The target is an antibiotic biosynthesis monooxygenase from Propionibacteriaceae. Its site spans a helical surface and a neighbouring strand, mixing hydrophobic and charged side chains.

Target sequence: MSYQVIAQYRARPDTADQVAELLPRLAAASRTEAGCQAYTVNRDLEDTARFVIVETYRTAEDLATHRETEHFNEIAVGQIIPLLAHREVSAGQLDPV

Starting minibinder, 63 residues: EIDKEKLKKKVKEVAKEGKDFETTIELDGQEYVLYFFGDEDAYYVYEVDDNGKPNYILKVKLN

This is the structural model for those sequences.
């Protein structure tokens, strides 16, 4: 069983490259979490201010733990989110195969 | 010392006006930044220090 998160970020036009530089740093730090099974960052090829982050955690509680980490606080909250014009997050349980 | 129960109450009052992805509030002379995460239906509440670094305080589930 795993819990999947899809985060959709839209940077402002003038901050898109800055977001693109910061997101890999957040991803690398997030992958160090015991509960993080996958963390991928994807940049839209047609709308280069748009990013999709696909995250997988063991449980929904591990997602809550991710949002309380120091790297989330310092990188996501402190640097990335203030550069965004818009964000949406959805999550759900992944069915076993 | 932060009165967390008073802060939670204020956050819930703000949420009645709408669920913006980012909101700033003031309580007892202290400024807080609130970030909404729709998957949890919750606000994450931060205090910003003099260096501009956010410090996580608490989460408020809206239900």

At the start, binder F21 lies against target strand residues A85, H86 and R87. Binder Y35, F37 and Y46 together cover target F72, V77 and I81, while binder D39 and E40 form salt bridges with target R67.

All structures and binding outcomes here are computed predictions, not measurements. Each variant makes one or more swaps in the template, meaning the best binder so far.

## Variant 1: G38D

Q: What does G38D do by adding an acid to a binder loop?

A: Computed binding holds steady, and the template stays. Glycine and aspartate both only graze target V89, so the new side chain seems to have little to engage.

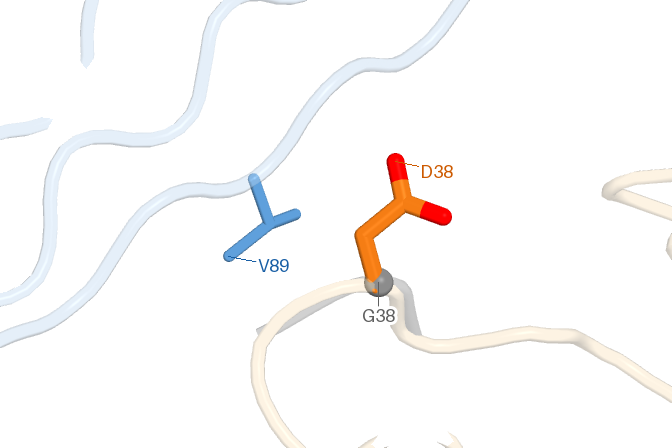
G38D beside target V89, with the old side chain gray, the new one orange and target residues blue. These views use one predicted model apiece and draw its polar contacts as dashes; some don't hold up in repeat predictions, and the text doesn't count them.

## Variant 2: E5K and F37L

Q: What follows from E5K in the binder's first helix and F37L in its second strand?

A: Computed binding is about the same, and neither swap is kept. Position 5 has no lasting target contact either way. Leucine at 37 retains target F72 and R87 but trades R67 for I81. Elsewhere, contacts with target R87 are both lost and gained, perhaps balancing out.

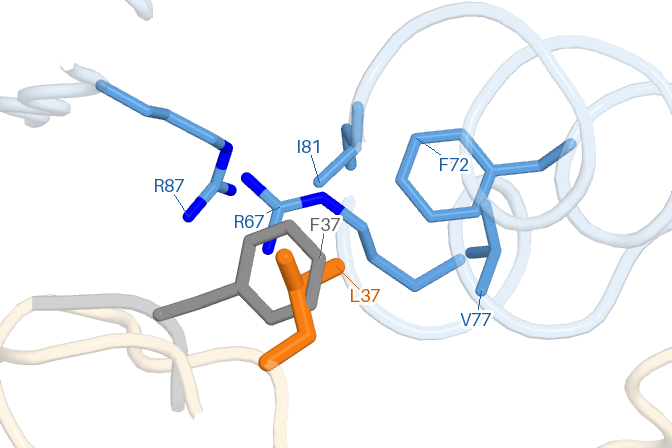
F37L among target R67, F72, V77, I81 and R87, with the old binder laid onto the new pose.

## Variant 3: F21W

Q: How does F21W, a larger ring in a binder loop, fare?

A: Computed binding goes up sharply, making this the template. Tryptophan keeps phenylalanine's contacts with target A85, H86 and R87 and also reaches L84, so its broader face probably covers the strand better. Binder D39 gains a backbone hydrogen bond with target V89, while binder K53 loses its salt bridge to target E74.

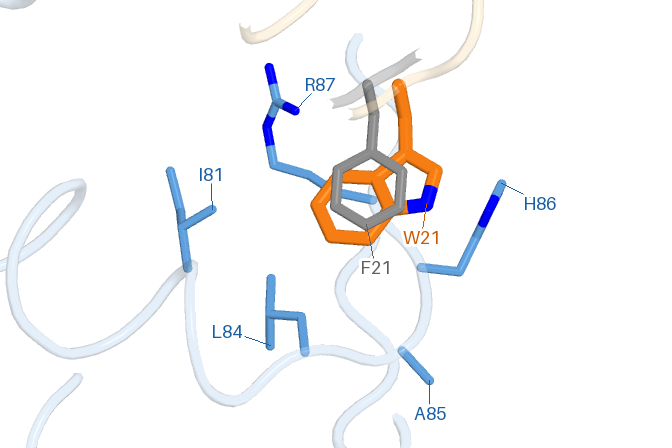
F21W with target I81, L84, A85, H86 and R87.

## Variant 4: Y44D

Q: What happens when Y44D puts an acid on the binder's third strand?

A: Computed binding goes far down, and the swap is dropped. Tyrosine rested against target R67, whereas the variant has no reliable predicted placement. Aspartate can pair with arginine, but here it apparently cannot replace the ring's surface.

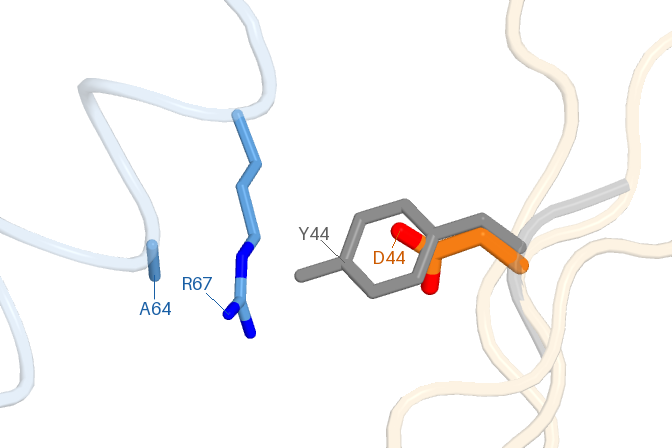
Y44D near target A64 and R67.

## Variant 5: P54T

Q: Does P54T, on the binder's fourth strand, change anything?

A: Computed binding hardly moves, so the template stands. Proline touched target V77 and G78 and made a backbone hydrogen bond to N73. Threonine only brushes these residues, suggesting that those contacts contribute little.

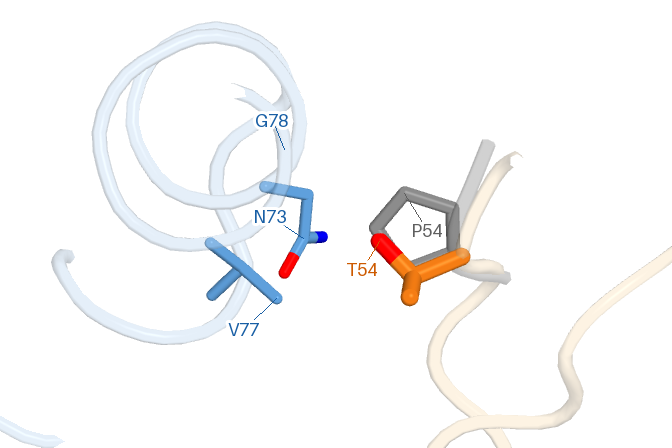
P54T beside target N73, V77 and G78.

## Variant 6: W21Q and F37R

Q: What comes of making two binder aromatics polar with W21Q and F37R?

A: Computed binding goes down steeply, and both are discarded. W21 covered the target strand and F37 met target R67, F72 and R87; now the binder cannot be placed with confidence. Lost packing and a positive charge near arginines are plausible causes, but the swaps cannot be judged separately.

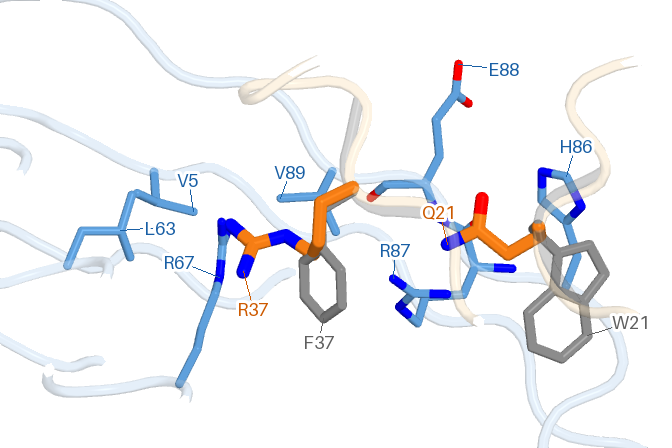
W21Q and F37R laid onto the earlier pose, with target residues including R67, H86, R87 and V89.

## Variant 7: W21F and D50K

Q: Where do the loop swaps W21F and D50K lead?

A: Computed binding goes down, leaving the template in place. Phenylalanine gives up target L84, and new salt bridges from binder K53 to target E70 and E74 do not compensate. Position 50 makes no stable target contact, so the smaller ring is the likelier cause, consistent with variant 3.

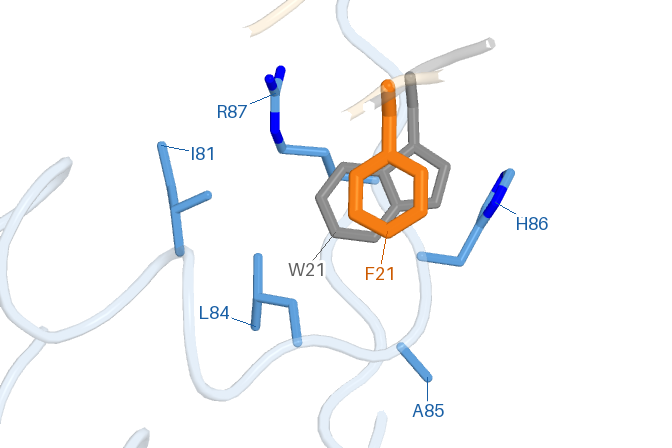
W21F with target I81, L84, A85, H86 and R87.

## Variant 8: W21H and K53R

Q: How about W21H together with K53R on the fourth strand?

A: The pair sends computed binding down and is not kept. Histidine preserves the backbone hydrogen bond to target R87 but loses the packing along L84 to R87. Binder R53 forms a salt bridge with target E74, which lysine only skimmed. Again, added charge pairs seem a poor substitute for covering the strand.

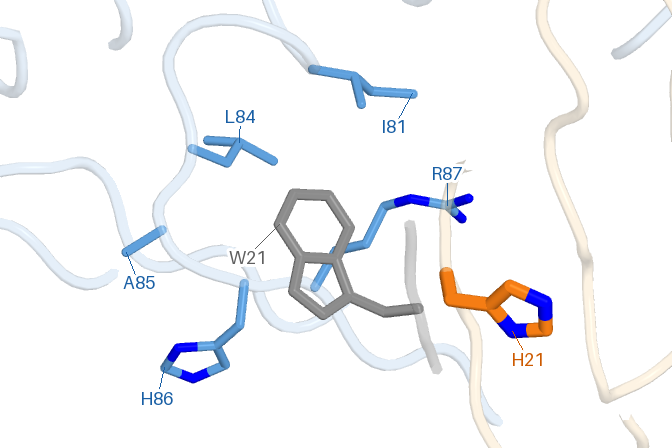
W21H with target I81, L84, A85, H86 and R87.

## Variant 9: E40T and Y56F

Q: What is the effect of E40T in a loop plus Y56F on the fourth strand?

A: Computed binding goes down heavily, and the template stays. No dependable pose emerges. E40 had a salt bridge with target R67, while Y56 scarcely reached target E68 and N73. Losing the acid is the more obvious suspect, though neither swap is tested alone.

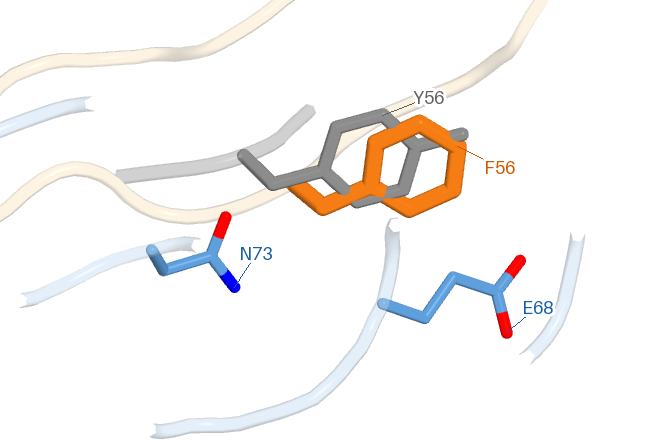
Y56F near target E68 and N73.

## Variant 10: Y35R and Y46A

Q: How does the binder respond to Y35R and Y46A, on its second and third strands?

A: Computed binding goes far down, so both tyrosines remain. Both lay against target V77, and Y35 also against I81. The variant's placement is uncertain, plausibly because a charged chain and a tiny one cover this hydrophobic patch poorly.

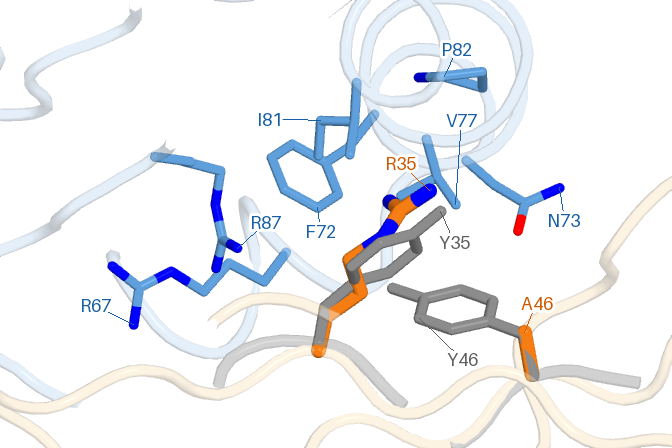
Y35R and Y46A laid onto the earlier pose, with target residues including V77, I81 and P82.

## Variant 11: P54K and Y56I

Q: What do P54K and Y56I do together on the fourth strand?

A: Computed binding goes up, and both enter the template. Isoleucine packs against target V77, whereas tyrosine only grazed E68 and N73. Lysine loses proline's contacts and sits near target R12, a like charge that does not explain a gain.

The wider interface also rearranges. Binder W21 trades its backbone hydrogen bond to target R87 for a bond to the backbone of L84, and binder Y44 now meets target V77. The benefit may come from this new seating, and neither swap can claim it alone.

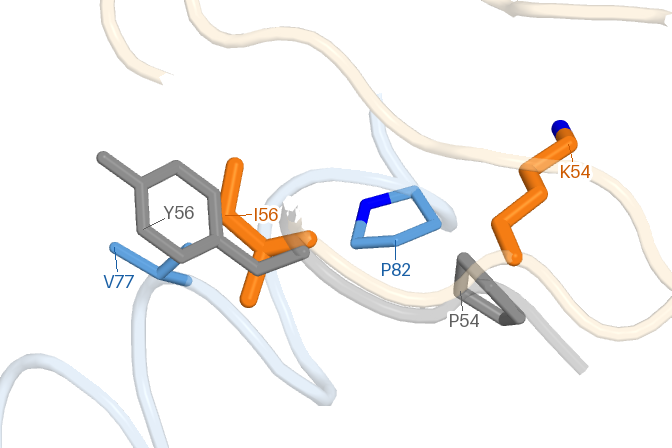
P54K and Y56I with target V77 and P82, the old binder laid onto the new pose.

## Variant 12: W21F

Q: How does W21F play out on this template?

A: Computed binding stays about level, and tryptophan is retained. Phenylalanine loses target I81 and the hydrogen bond to L84, but this time it still packs against L84 through R87. Reaching L84 may matter more than which ring does it.

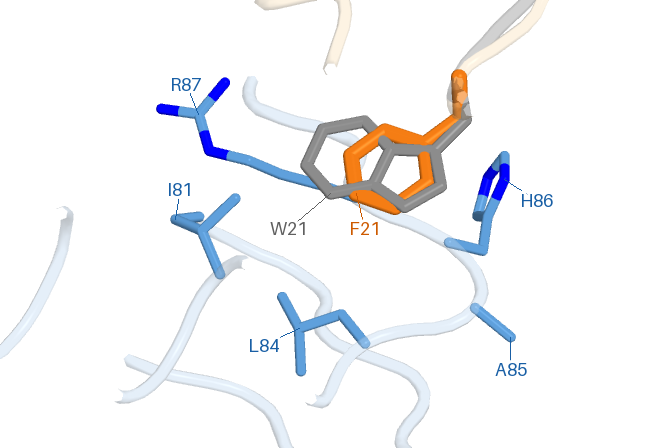
W21F beside target I81, L84, A85, H86 and R87.

## Variant 13: Y35R and F37K

Q: What if Y35R and F37K add positive charges to the second strand?

A: Computed binding goes down sharply, and neither is carried forward. The rings had together covered target I81, P82 and R87, and the variant finds no convincing pose. Positive side chains probably suit neither the hydrophobic surface nor the arginine.

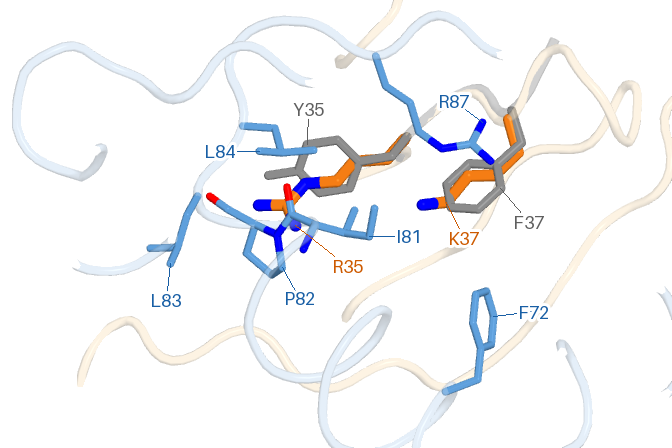
Y35R and F37K laid onto the earlier pose, with target residues including F72, I81, P82 and R87.

## Variant 14: D39T and Y44W

Q: What results from D39T in a loop and Y44W on the third strand?

A: Computed binding goes down a long way, so the template holds. Threonine replaces salt bridges to target R67 and R87 with a hydrogen bond to R67. Tryptophan keeps tyrosine's contact with target V77, but the pose shifts. Lost charge, added bulk or both could be responsible.

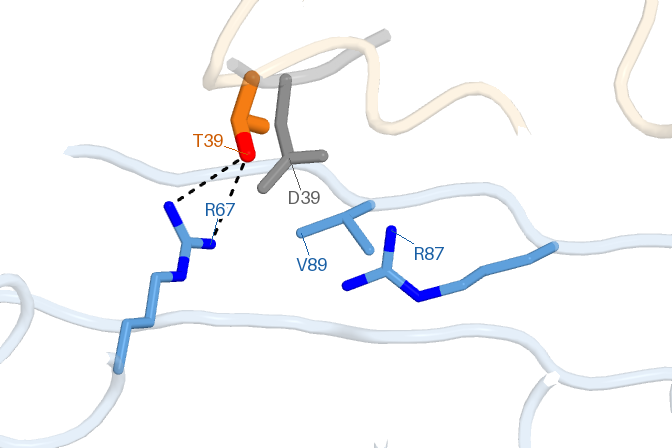
D39T with target R67, R87 and V89.

## Variant 15: F37L and I56Y

Q: How do the strand swaps F37L and I56Y fare together?

A: Computed binding goes up, giving a new template. Position 37 still touches target I81 and R87, and position 56 still touches V77. Binder K54 gains packing against target P82, but the contacts do not clearly explain the improvement or assign it to one swap.

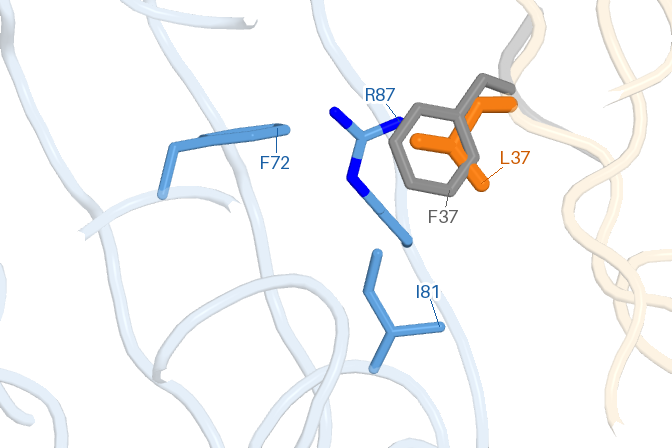
F37L with target F72, I81 and R87.

## Variant 16: D39V and K54N

Q: What happens when D39V and K54N remove a loop charge and a strand charge?

A: Computed binding goes down greatly, and both are rejected. The predicted placement becomes unreliable. Valine cannot form aspartate's salt bridges with target R67 and R87, echoing variant 14. Asparagine removes the like charge near target R12, though losing lysine's packing against P82 may carry its own cost.

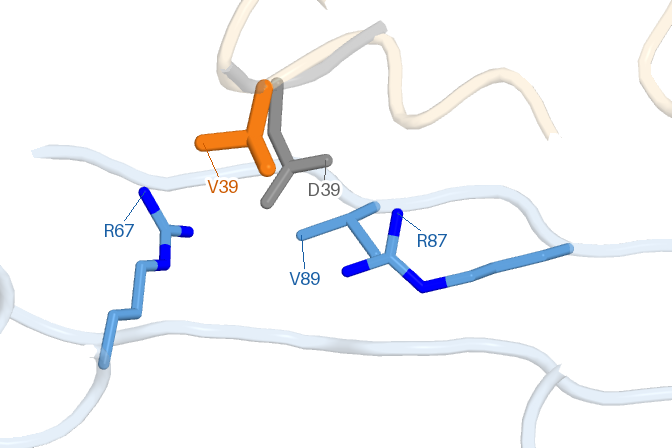
D39V laid onto the earlier pose, with target R67, R87 and V89.

## The final template and what the target favors

The best design is variant 15, with computed binding far above the start. It carries F21W, F37L and P54K, while position 56 is back to tyrosine.

Final sequence: EIDKEKLKKKVKEVAKEGKDWETTIELDGQEYVLYFLGDEDAYYVYEVDDNGKKNYILKVKLN

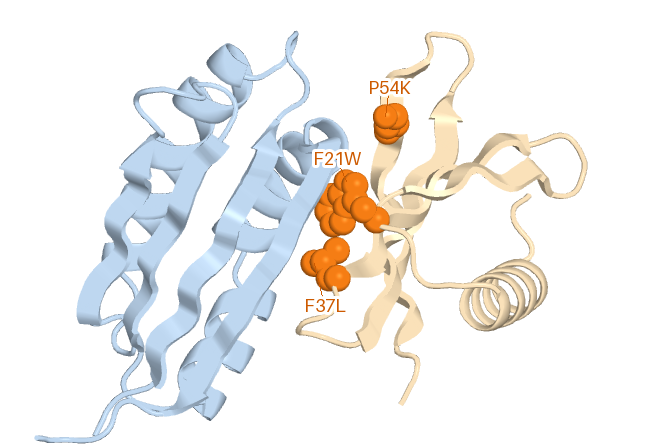
The final complex, with the target pale blue, the binder pale orange and side chains that differ from the start as orange spheres.

The predictions favor a large aromatic at binder position 21 that covers the target strand from L84 to R87. Tryptophan does so in both seatings, phenylalanine only in the later one. They also favor a hydrophobic face over target V77, I81 and P82, supplied by binder Y35, L37, Y44, Y46 and Y56. Beside it, acids at binder positions 39 and 40 pair with target R67, and D39 also with R87. Binder K54 is accommodated against target P82 despite the nearby R12.

The swaps to avoid, judging mostly from paired changes, are smaller polar residues at binder position 21, positive charges at 35 and 37, aspartate at 44, alanine at 46, and removal of the acid at 39 or 40. Extra salt bridges at the rim are not predicted to make up for lost packing on the target strand.